Scientist: A lone tryptophan sits on a strand of the site on our target, a DUF1653 domain-containing protein from the Terrabacteria group. The binder is an antibody Fv, numbered sequentially along each chain.

Target: MRAIQVHTLYRHFKGKLYYVEAVAIDSETEREMVVYRAMYGERKLWVRPKEMFLSAVDAGKANPTGQHYRFEVYQGR

Starting design: VH: EVQLVQSGAEVKKPGESLKISCKGSGYTVKGVSIGWVRQMPGKGLEWMGIIPYEQGVTRYSPSFQGQVTISADKSITTAYLQWSSLKASDTAMYYCARSSYTPAPYAYDLWGQGTLVTVSS VL: DIVMTQTPLSSPVTLGQPASISCRSSQSLEDPVGEQMLSWLQQRPGQPPRLLIYEAEDRASGVPDRFSGSGAGTDFTLKISRVEAEDVGVYYCMQTLRLPRTFGGGTKVEIK

The predicted pose of the binder on its target:
Amino acid sequence: MRAIQVHTLYRHFKGKLYYVEAVAIDSETEREMVVYRAMYGERKLWVRPKEMFLSAVDAGKANPTGQHYRFEVYQGR
Amino acid sequence: EVQLVQSGAEVKKPGESLKISCKGSGYTVKGVSIGWVRQMPGKGLEWMGIIPYEQGVTRYSPSFQGQVTISADKSITTAYLQWSSLKASDTAMYYCARSSYTPAPYAYDLWGQGTLVTVSS
Amino acid sequence: DIVMTQTPLSSPVTLGQPASISCRSSQSLEDPVGEQMLSWLQQRPGQPPRLLIYEAEDRASGVPDRFSGSGAGTDFTLKISRVEAEDVGVYYCMQTLRLPRTFGGGTKVEIK
């Protein structure tokens, strides 16, 4: 299972960029949550279960970027 | 084989208690929740609630809050639906269904065969 | 709660012809990253529901490609390109964005 890199820019497989600020624990459920900020629009701060964040793109799903994972570290170009 | 197997049909009288079960096999409980769905005779589907195995914190539909108890025992991969005092209006088919994060986030990708509960004098 | 409205209530179809089912939600089903959190279920007579489509357009494993989903926001469609005898049953949409989960009222597909 891949480790989350905090303070790191990630690209979602649909092309938009998100900055991972932290990994937190949900105090009610004790699930690990990835804290990530949209790098577009209002720059809203979101959370999502870590296992969901780290998951692969399903084989039959439309995949504009062609990436293997739903979120991948983005290094620019 | 990945499956959910529910306990058998029940015929009950009003006022009796009942606990039905939903046993999973072929998958691990990490990231897995079990939802319960009611289908009254000739009617559509109604979402009753969901329990995550790892956390055990049940969420109920407002329509079912206080009407049933949803519980689970993760050590045997089994979820339960129970009534303390059945009413004739509880007559229905009850399904359990599995929810997880992948590949189909929050969708019910696996369903039990259903448990028919008949409550009549 | 998000209210889900399905039309039509019944869709009698000639074998081999297309069927189209509509689902409308009382609020947008778009999640934070743009996924449409809407599932389609099939319930054949006497059987439990079966997942057909998740995230509005993605076919579940083992679902034939004659089933397709589309839509965004509040308006979603399930299409069967050529109805077969085994497609008879009731089809439900279900939103997966919020708790409580909510279903549409169902659409009965039958052969005429």

Colleague: All structures and binding effects here are computed rather than measured.

Scientist: In what direction, if any, would VH Y101N with VL Y54F move predicted binding?

Colleague: Sharply downward. VH Y101 hydrogen-bonds to target R31 and rests against R31, P49 and M52, while VL Y54 hydrogen-bonds to target D58. Asparagine offers less packing surface and phenylalanine lacks the hydroxyl, so either could hurt. The variant has no reliable pose.

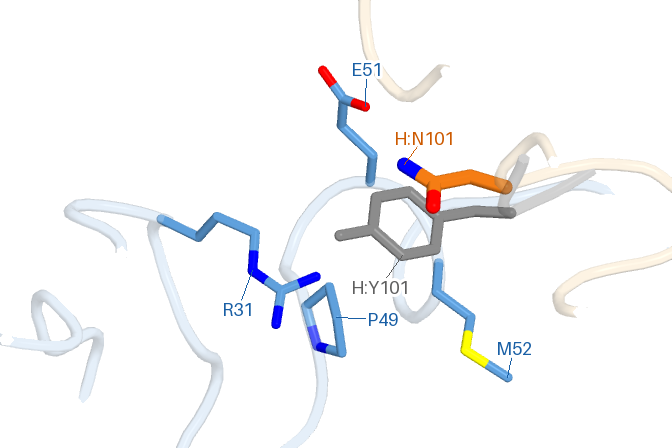
VH Y101N is laid onto the baseline pose near target R31, P49, E51 and M52, with the old side chain gray, the new orange and the target blue. Dashes in these pictures mark polar contacts in a single prediction; some don't hold up in repeat predictions, and the text doesn't count them.

Scientist: Does the variant with VH R59Q and Y101G plus VL P32N and D58I retain less predicted affinity than the baseline?

Colleague: Yes, far less. Glycine strips the side chain from VH 101, isoleucine cannot keep VL D58's salt bridge to target K61, and VL P32's fit against that tryptophan, target W46, is at risk. VH R59 only grazes target E28. The new contacts are uncertain.

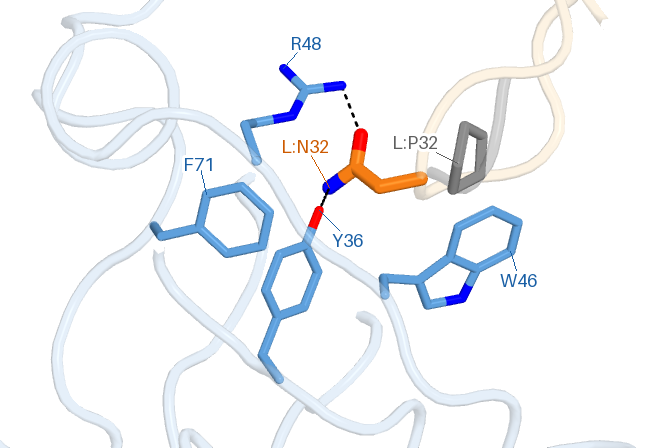
VL P32N is shown with target Y36, W46, R48 and F71.

Scientist: What happens if we go with VH P105W and VL E55Y?

Colleague: Predicted binding gets much weaker, with no dependable pose. Tryptophan may be too bulky where VH P105 meets target M52, and tyrosine lacks the charge that pairs VL E55 with target K61 and R70.

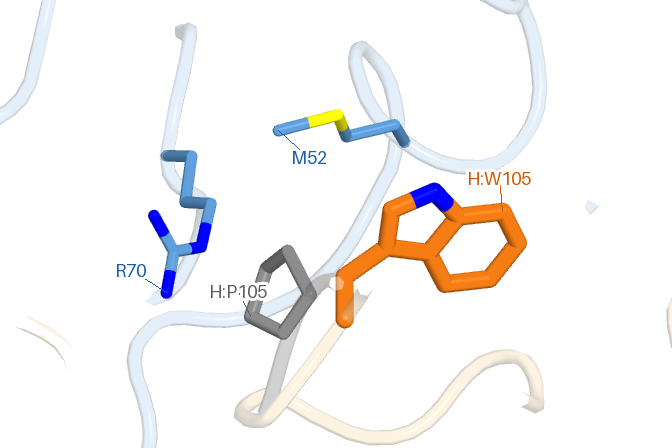
VH P105W is laid onto the baseline pose beside target M52 and R70.

Scientist: Up, down or flat after VH K30N with VL V33I, E35D and D58Y?

Colleague: Far down, in the prediction. VH K30 touches target E51, and VL V33 nestles among target H12, Y18, R48 and F71. Shortening VL E35 may strain its bridges to target K14 and K61, just as VL 58 loses its charge. Without a trustworthy pose, the cause stays open.

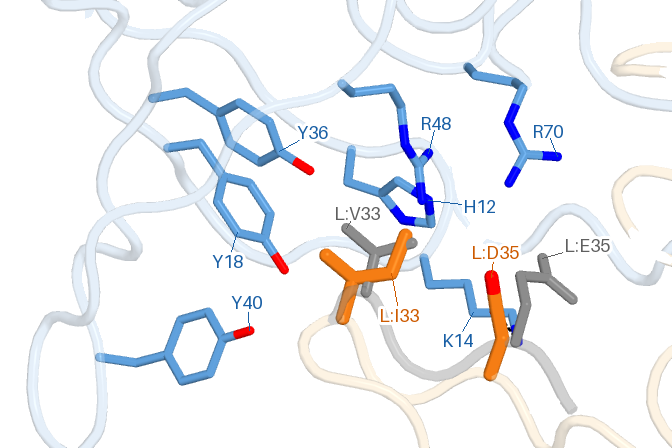
VL V33I and E35D appear with target H12, K14, Y18, Y36, Y40, R48 and R70.

Scientist: Is the VH G31N and Q55E variant worse at binding than the baseline?

Colleague: Yes, it is predicted to be far worse, and it cannot be placed reliably. VH G31 brushes target E51, and VH Q55 lies against target T29 and R31. Replacing glycine might restrict the loop's shape.

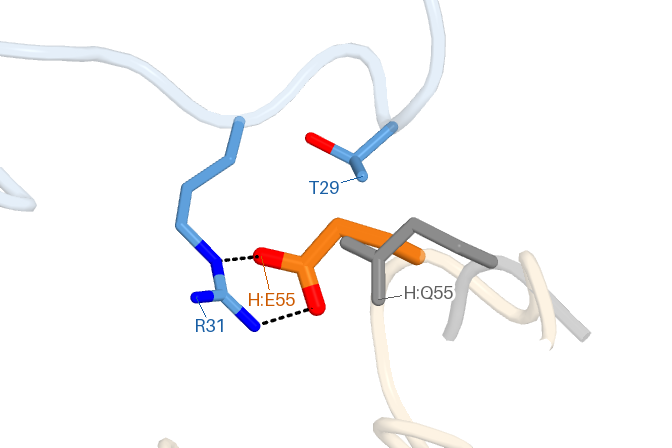
VH Q55E is shown beside target T29 and R31.

Scientist: Which way would VH Q55E move binding when paired with VH P103T?

Colleague: Neither way: predicted binding stays about level, and the baseline stands. VH E55 forms a salt bridge with target R31, but VH T103 loosens contact with target D58, and VL E55 loses its bridge to target R70. Q55E seems tolerable, which casts suspicion on VH G31N.

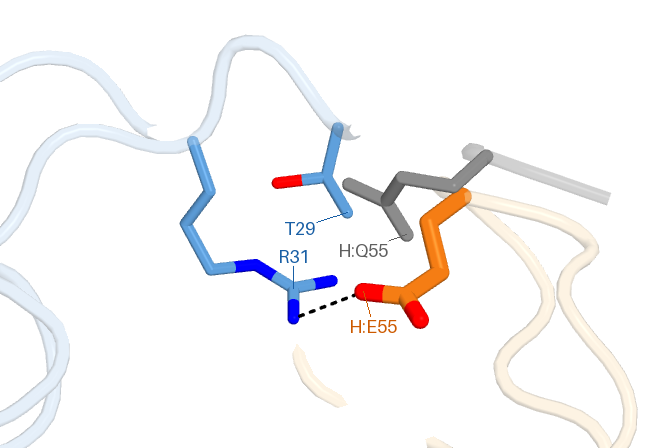
This variant's VH Q55E appears with target T29 and R31.

Scientist: Does VH Y101A with VL V33F retain less affinity?

Colleague: Yes, much less is predicted, and no convincing pose emerges. Alanine probably cannot cover target R31, P49 and M52, while phenylalanine may crowd the space that VL V33 fills.

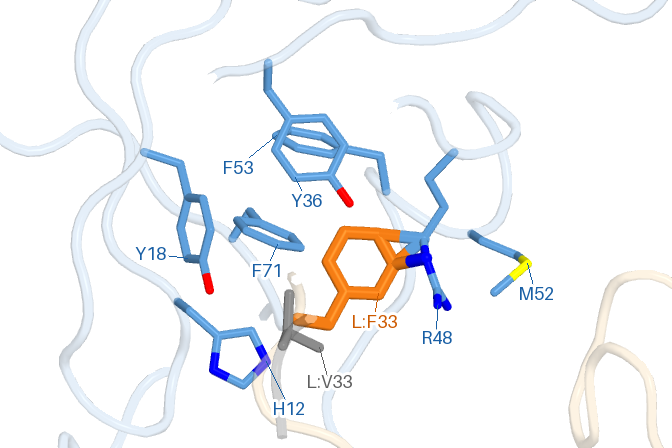
VL V33F is shown among target H12, Y18, Y36, R48, M52, F53 and F71.

Scientist: What happens with VH Y101L and A104K?

Colleague: Predicted binding improves, and both edits enter the baseline. Leucine gives up the hydrogen bond but packs against target R31, P49 and E51, suggesting that nonpolar bulk can suffice. VH 104, previously without a steady partner, forms a salt bridge with target D58. The backbones of VH G31 and P103 also gain hydrogen bonds to target E51 and R70, respectively. Neither edit can take sole credit.

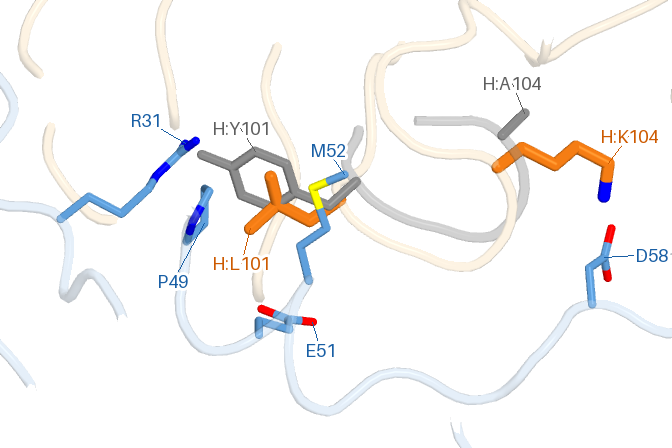
VH Y101L and A104K appear with target R31, P49, E51, M52 and D58.

Scientist: Up, down or flat after VH L101P and P103Q with VL D31N and E55D?

Colleague: Steeply down, as modelled, with no settled pose. Moving a proline could reshape CDR-H3 where it meets target P49 and D58. VL 31 loses the charge that pairs with target R48, and a shorter acid at VL 55 may miss target K61 and R70.

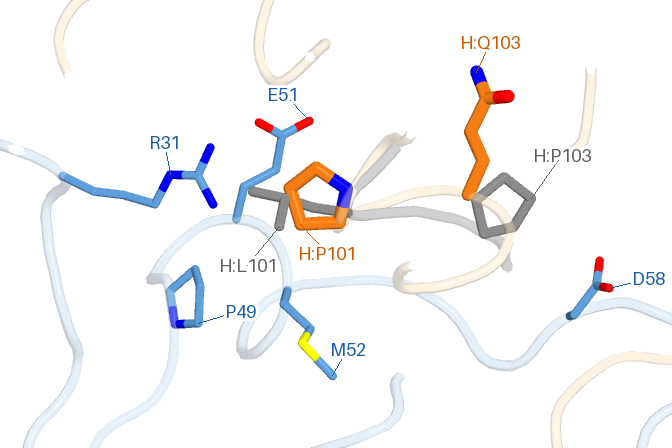
VH L101P and P103Q are laid onto the baseline pose near target R31, P49, E51, M52 and D58.

Scientist: Is the variant with VH K30T, V57F and T102V plus VL V33D a worse binder?

Colleague: Yes, worse by prediction. VH 30, 101 and 102 all give up packing against target E51, and VH 57 shifts from target T29 to E28. VL D33 trades contact with target Y18 for a hydrogen bond to Y36 and a salt bridge to R48. Those gains apparently fall short.

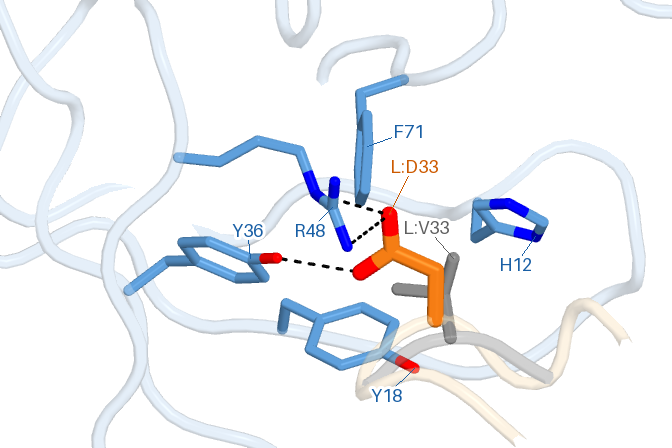
VL V33D is shown among target H12, Y18, Y36, R48 and F71.

Scientist: In what direction would VL V33D with VL T96V move binding?

Colleague: Downward, the prediction says. VL 96 has no steady contact before or after. VL D33 again bonds to target Y36 and R48, but shedding water around a charge may cost more than it returns in this setting. VH G31 also loses its bond to target E51.

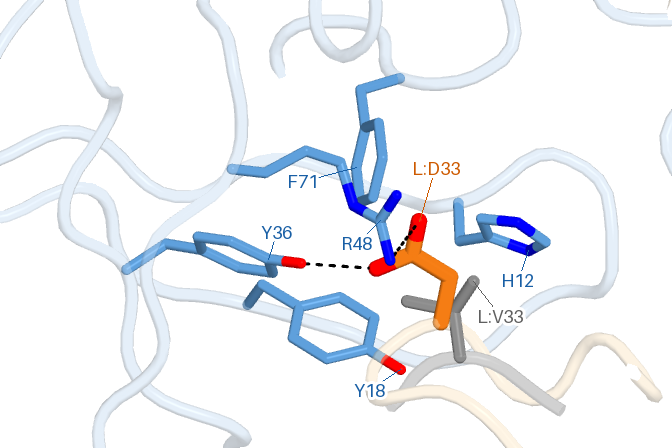
VL V33D appears beside target H12, Y18, Y36, R48 and F71.

Scientist: Does VL V33D with VH Q55V retain less affinity than the baseline?

Colleague: Yes, its computed affinity is lower. VH V55 keeps contact with target T29 and R31 but loses E30. VL D33 makes the same polar bonds, and VH G31 again lets go of target E51. As the shared edit, V33D is a suspect, though it has not appeared alone.

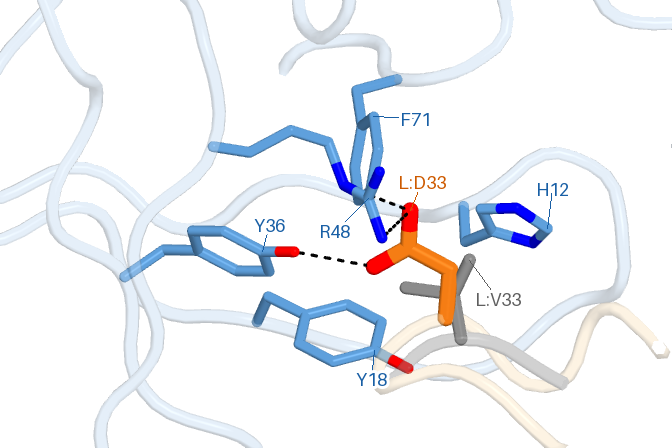
Target H12, Y18, Y36, R48 and F71 surround VL V33D.

Scientist: What happens if we take VH S33T, Q55G, L101Y and T102L?

Colleague: Expected binding gets far weaker, and the pose is unresolved. The starting design accommodates tyrosine at VH 101, so the other edits or the combination seem likelier causes. Glycine removes packing against target T29, E30 and R31, and VH L102 may crowd target E51 and S55. VH S33 only skims target R31.

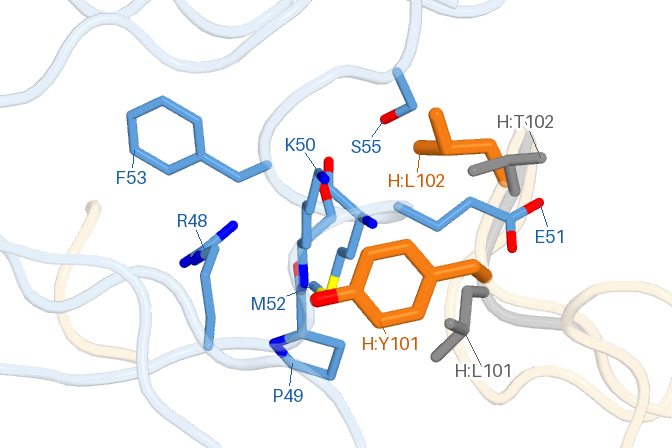
VH L101Y and T102L are laid onto the baseline pose beside target R48 through F53 and S55.

Scientist: Up, down or flat after VH P52D and P103T with VL V33D and E35M?

Colleague: Up, in the prediction, and all four join the baseline. VH D52 turns a glancing contact with target R31 into a salt bridge. VL M35 exchanges its bridges for packing against target H12, F13 and K14, while VL D33 bonds to target Y36 and R48. In return, VH 103 loses its backbone bond to target R70, and VH K104 holds target D58 by a backbone bond instead of a salt bridge. Removing the nearby acid at VL 35 may make VL D33 easier to accommodate, or the other edits may simply outweigh its cost.

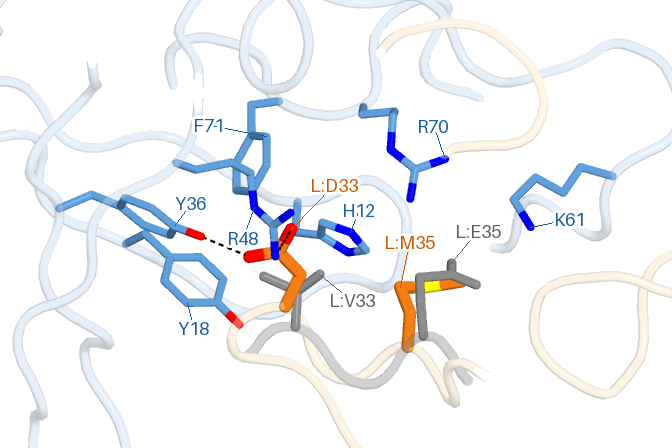
VL V33D and E35M appear with target H12, Y18, Y36, R48, K61, R70 and F71.

Scientist: Is VH Y106N with VL D31G worse at binding than this baseline?

Colleague: Yes, far worse as computed, with no credible pose. The edits remove an aromatic ring from target M52 and a salt bridge from target R48, and either loss could matter.

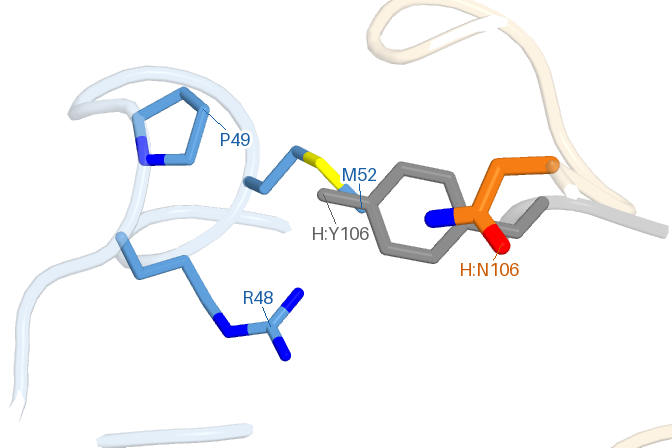
VH Y106N is shown with target R48, P49 and M52.

Scientist: Which way, if any, would VH Q55V and S99G move binding?

Colleague: Upward, by prediction, so both are carried forward. Valine replaces a hydrogen bond to target R31 with packing and stays against target T29. That may suit an arginine now paired with VH D52. VH 99 has no steady contact either way, so the contacts cannot explain any contribution from glycine.

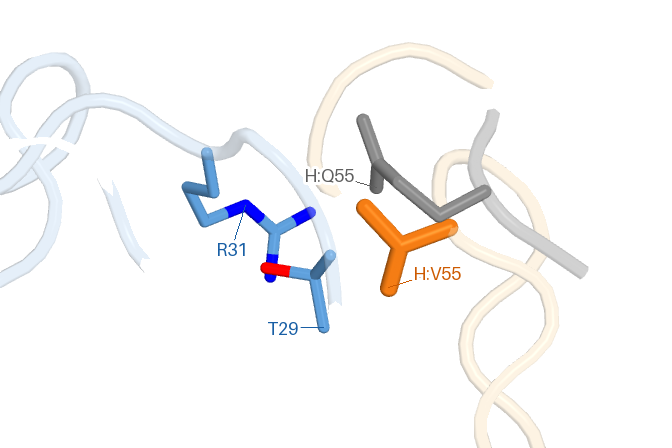
VH Q55V appears beside target T29 and R31.

Scientist: Does the VL E57R and D58Y variant retain less affinity?

Colleague: Yes, its predicted affinity is far lower. VL E57 pairs with target K14, whereas arginine finds no steady partner. VL Y58 still leans on target K61 but loses the salt bridge, and VL M35 slips off target H12. These lysines seem to favor acidic partners.

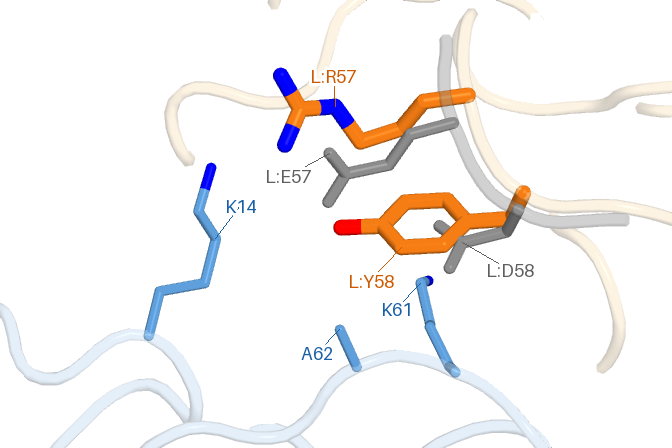
VL E57R and D58Y are shown with target K14, K61 and A62.

Scientist: Which design comes out best overall?

Colleague: The one carrying VH P52D, Q55V, S99G, Y101L, P103T and A104K with VL V33D and E35M. Its predicted binding is far better than at the start, with moderate confidence in the interface.

Final design: VH: EVQLVQSGAEVKKPGESLKISCKGSGYTVKGVSIGWVRQMPGKGLEWMGIIDYEVGVTRYSPSFQGQVTISADKSITTAYLQWSSLKASDTAMYYCARGSLTTKPYAYDLWGQGTLVTVSS VL: DIVMTQTPLSSPVTLGQPASISCRSSQSLEDPDGMQMLSWLQQRPGQPPRLLIYEAEDRASGVPDRFSGSGAGTDFTLKISRVEAEDVGVYYCMQTLRLPRTFGGGTKVEIK

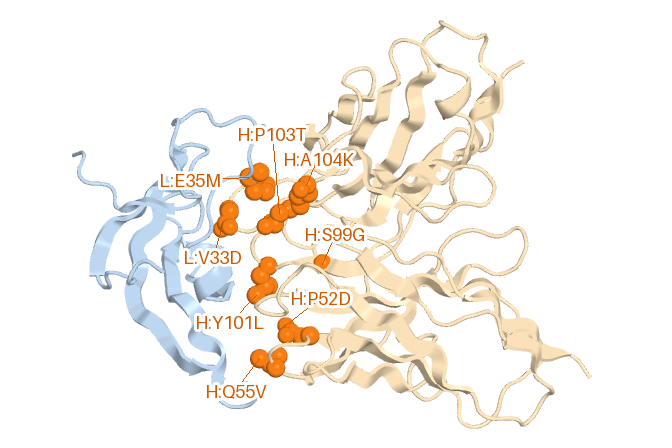
The final complex shows the target in pale blue and the binder in pale orange, with side chains that differ from the start as orange spheres.

Scientist: So what does this target want from a binder?

Colleague: The predictions favor acids facing its basic residues: VH D52 and E54 at target R31, VL D31 and D33 at target R48, and VL E55, E57 and D58 across target K14, K61 and R70. They also favor nonpolar packing, with VH L101 on target P49, VH P105 and Y106 on target M52, VL P32 on target W46, and VL M35 along target H12 to K14.

Context matters, since VL D33 and VH V55 each appear in both losing and winning combinations. The predictions disfavor variants that put a small residue or proline at VH 101, replace the side chains covering target M52, or strip the acids from VL 31 or CDR-L2. Because the edits all come in groups, each preference remains an inference.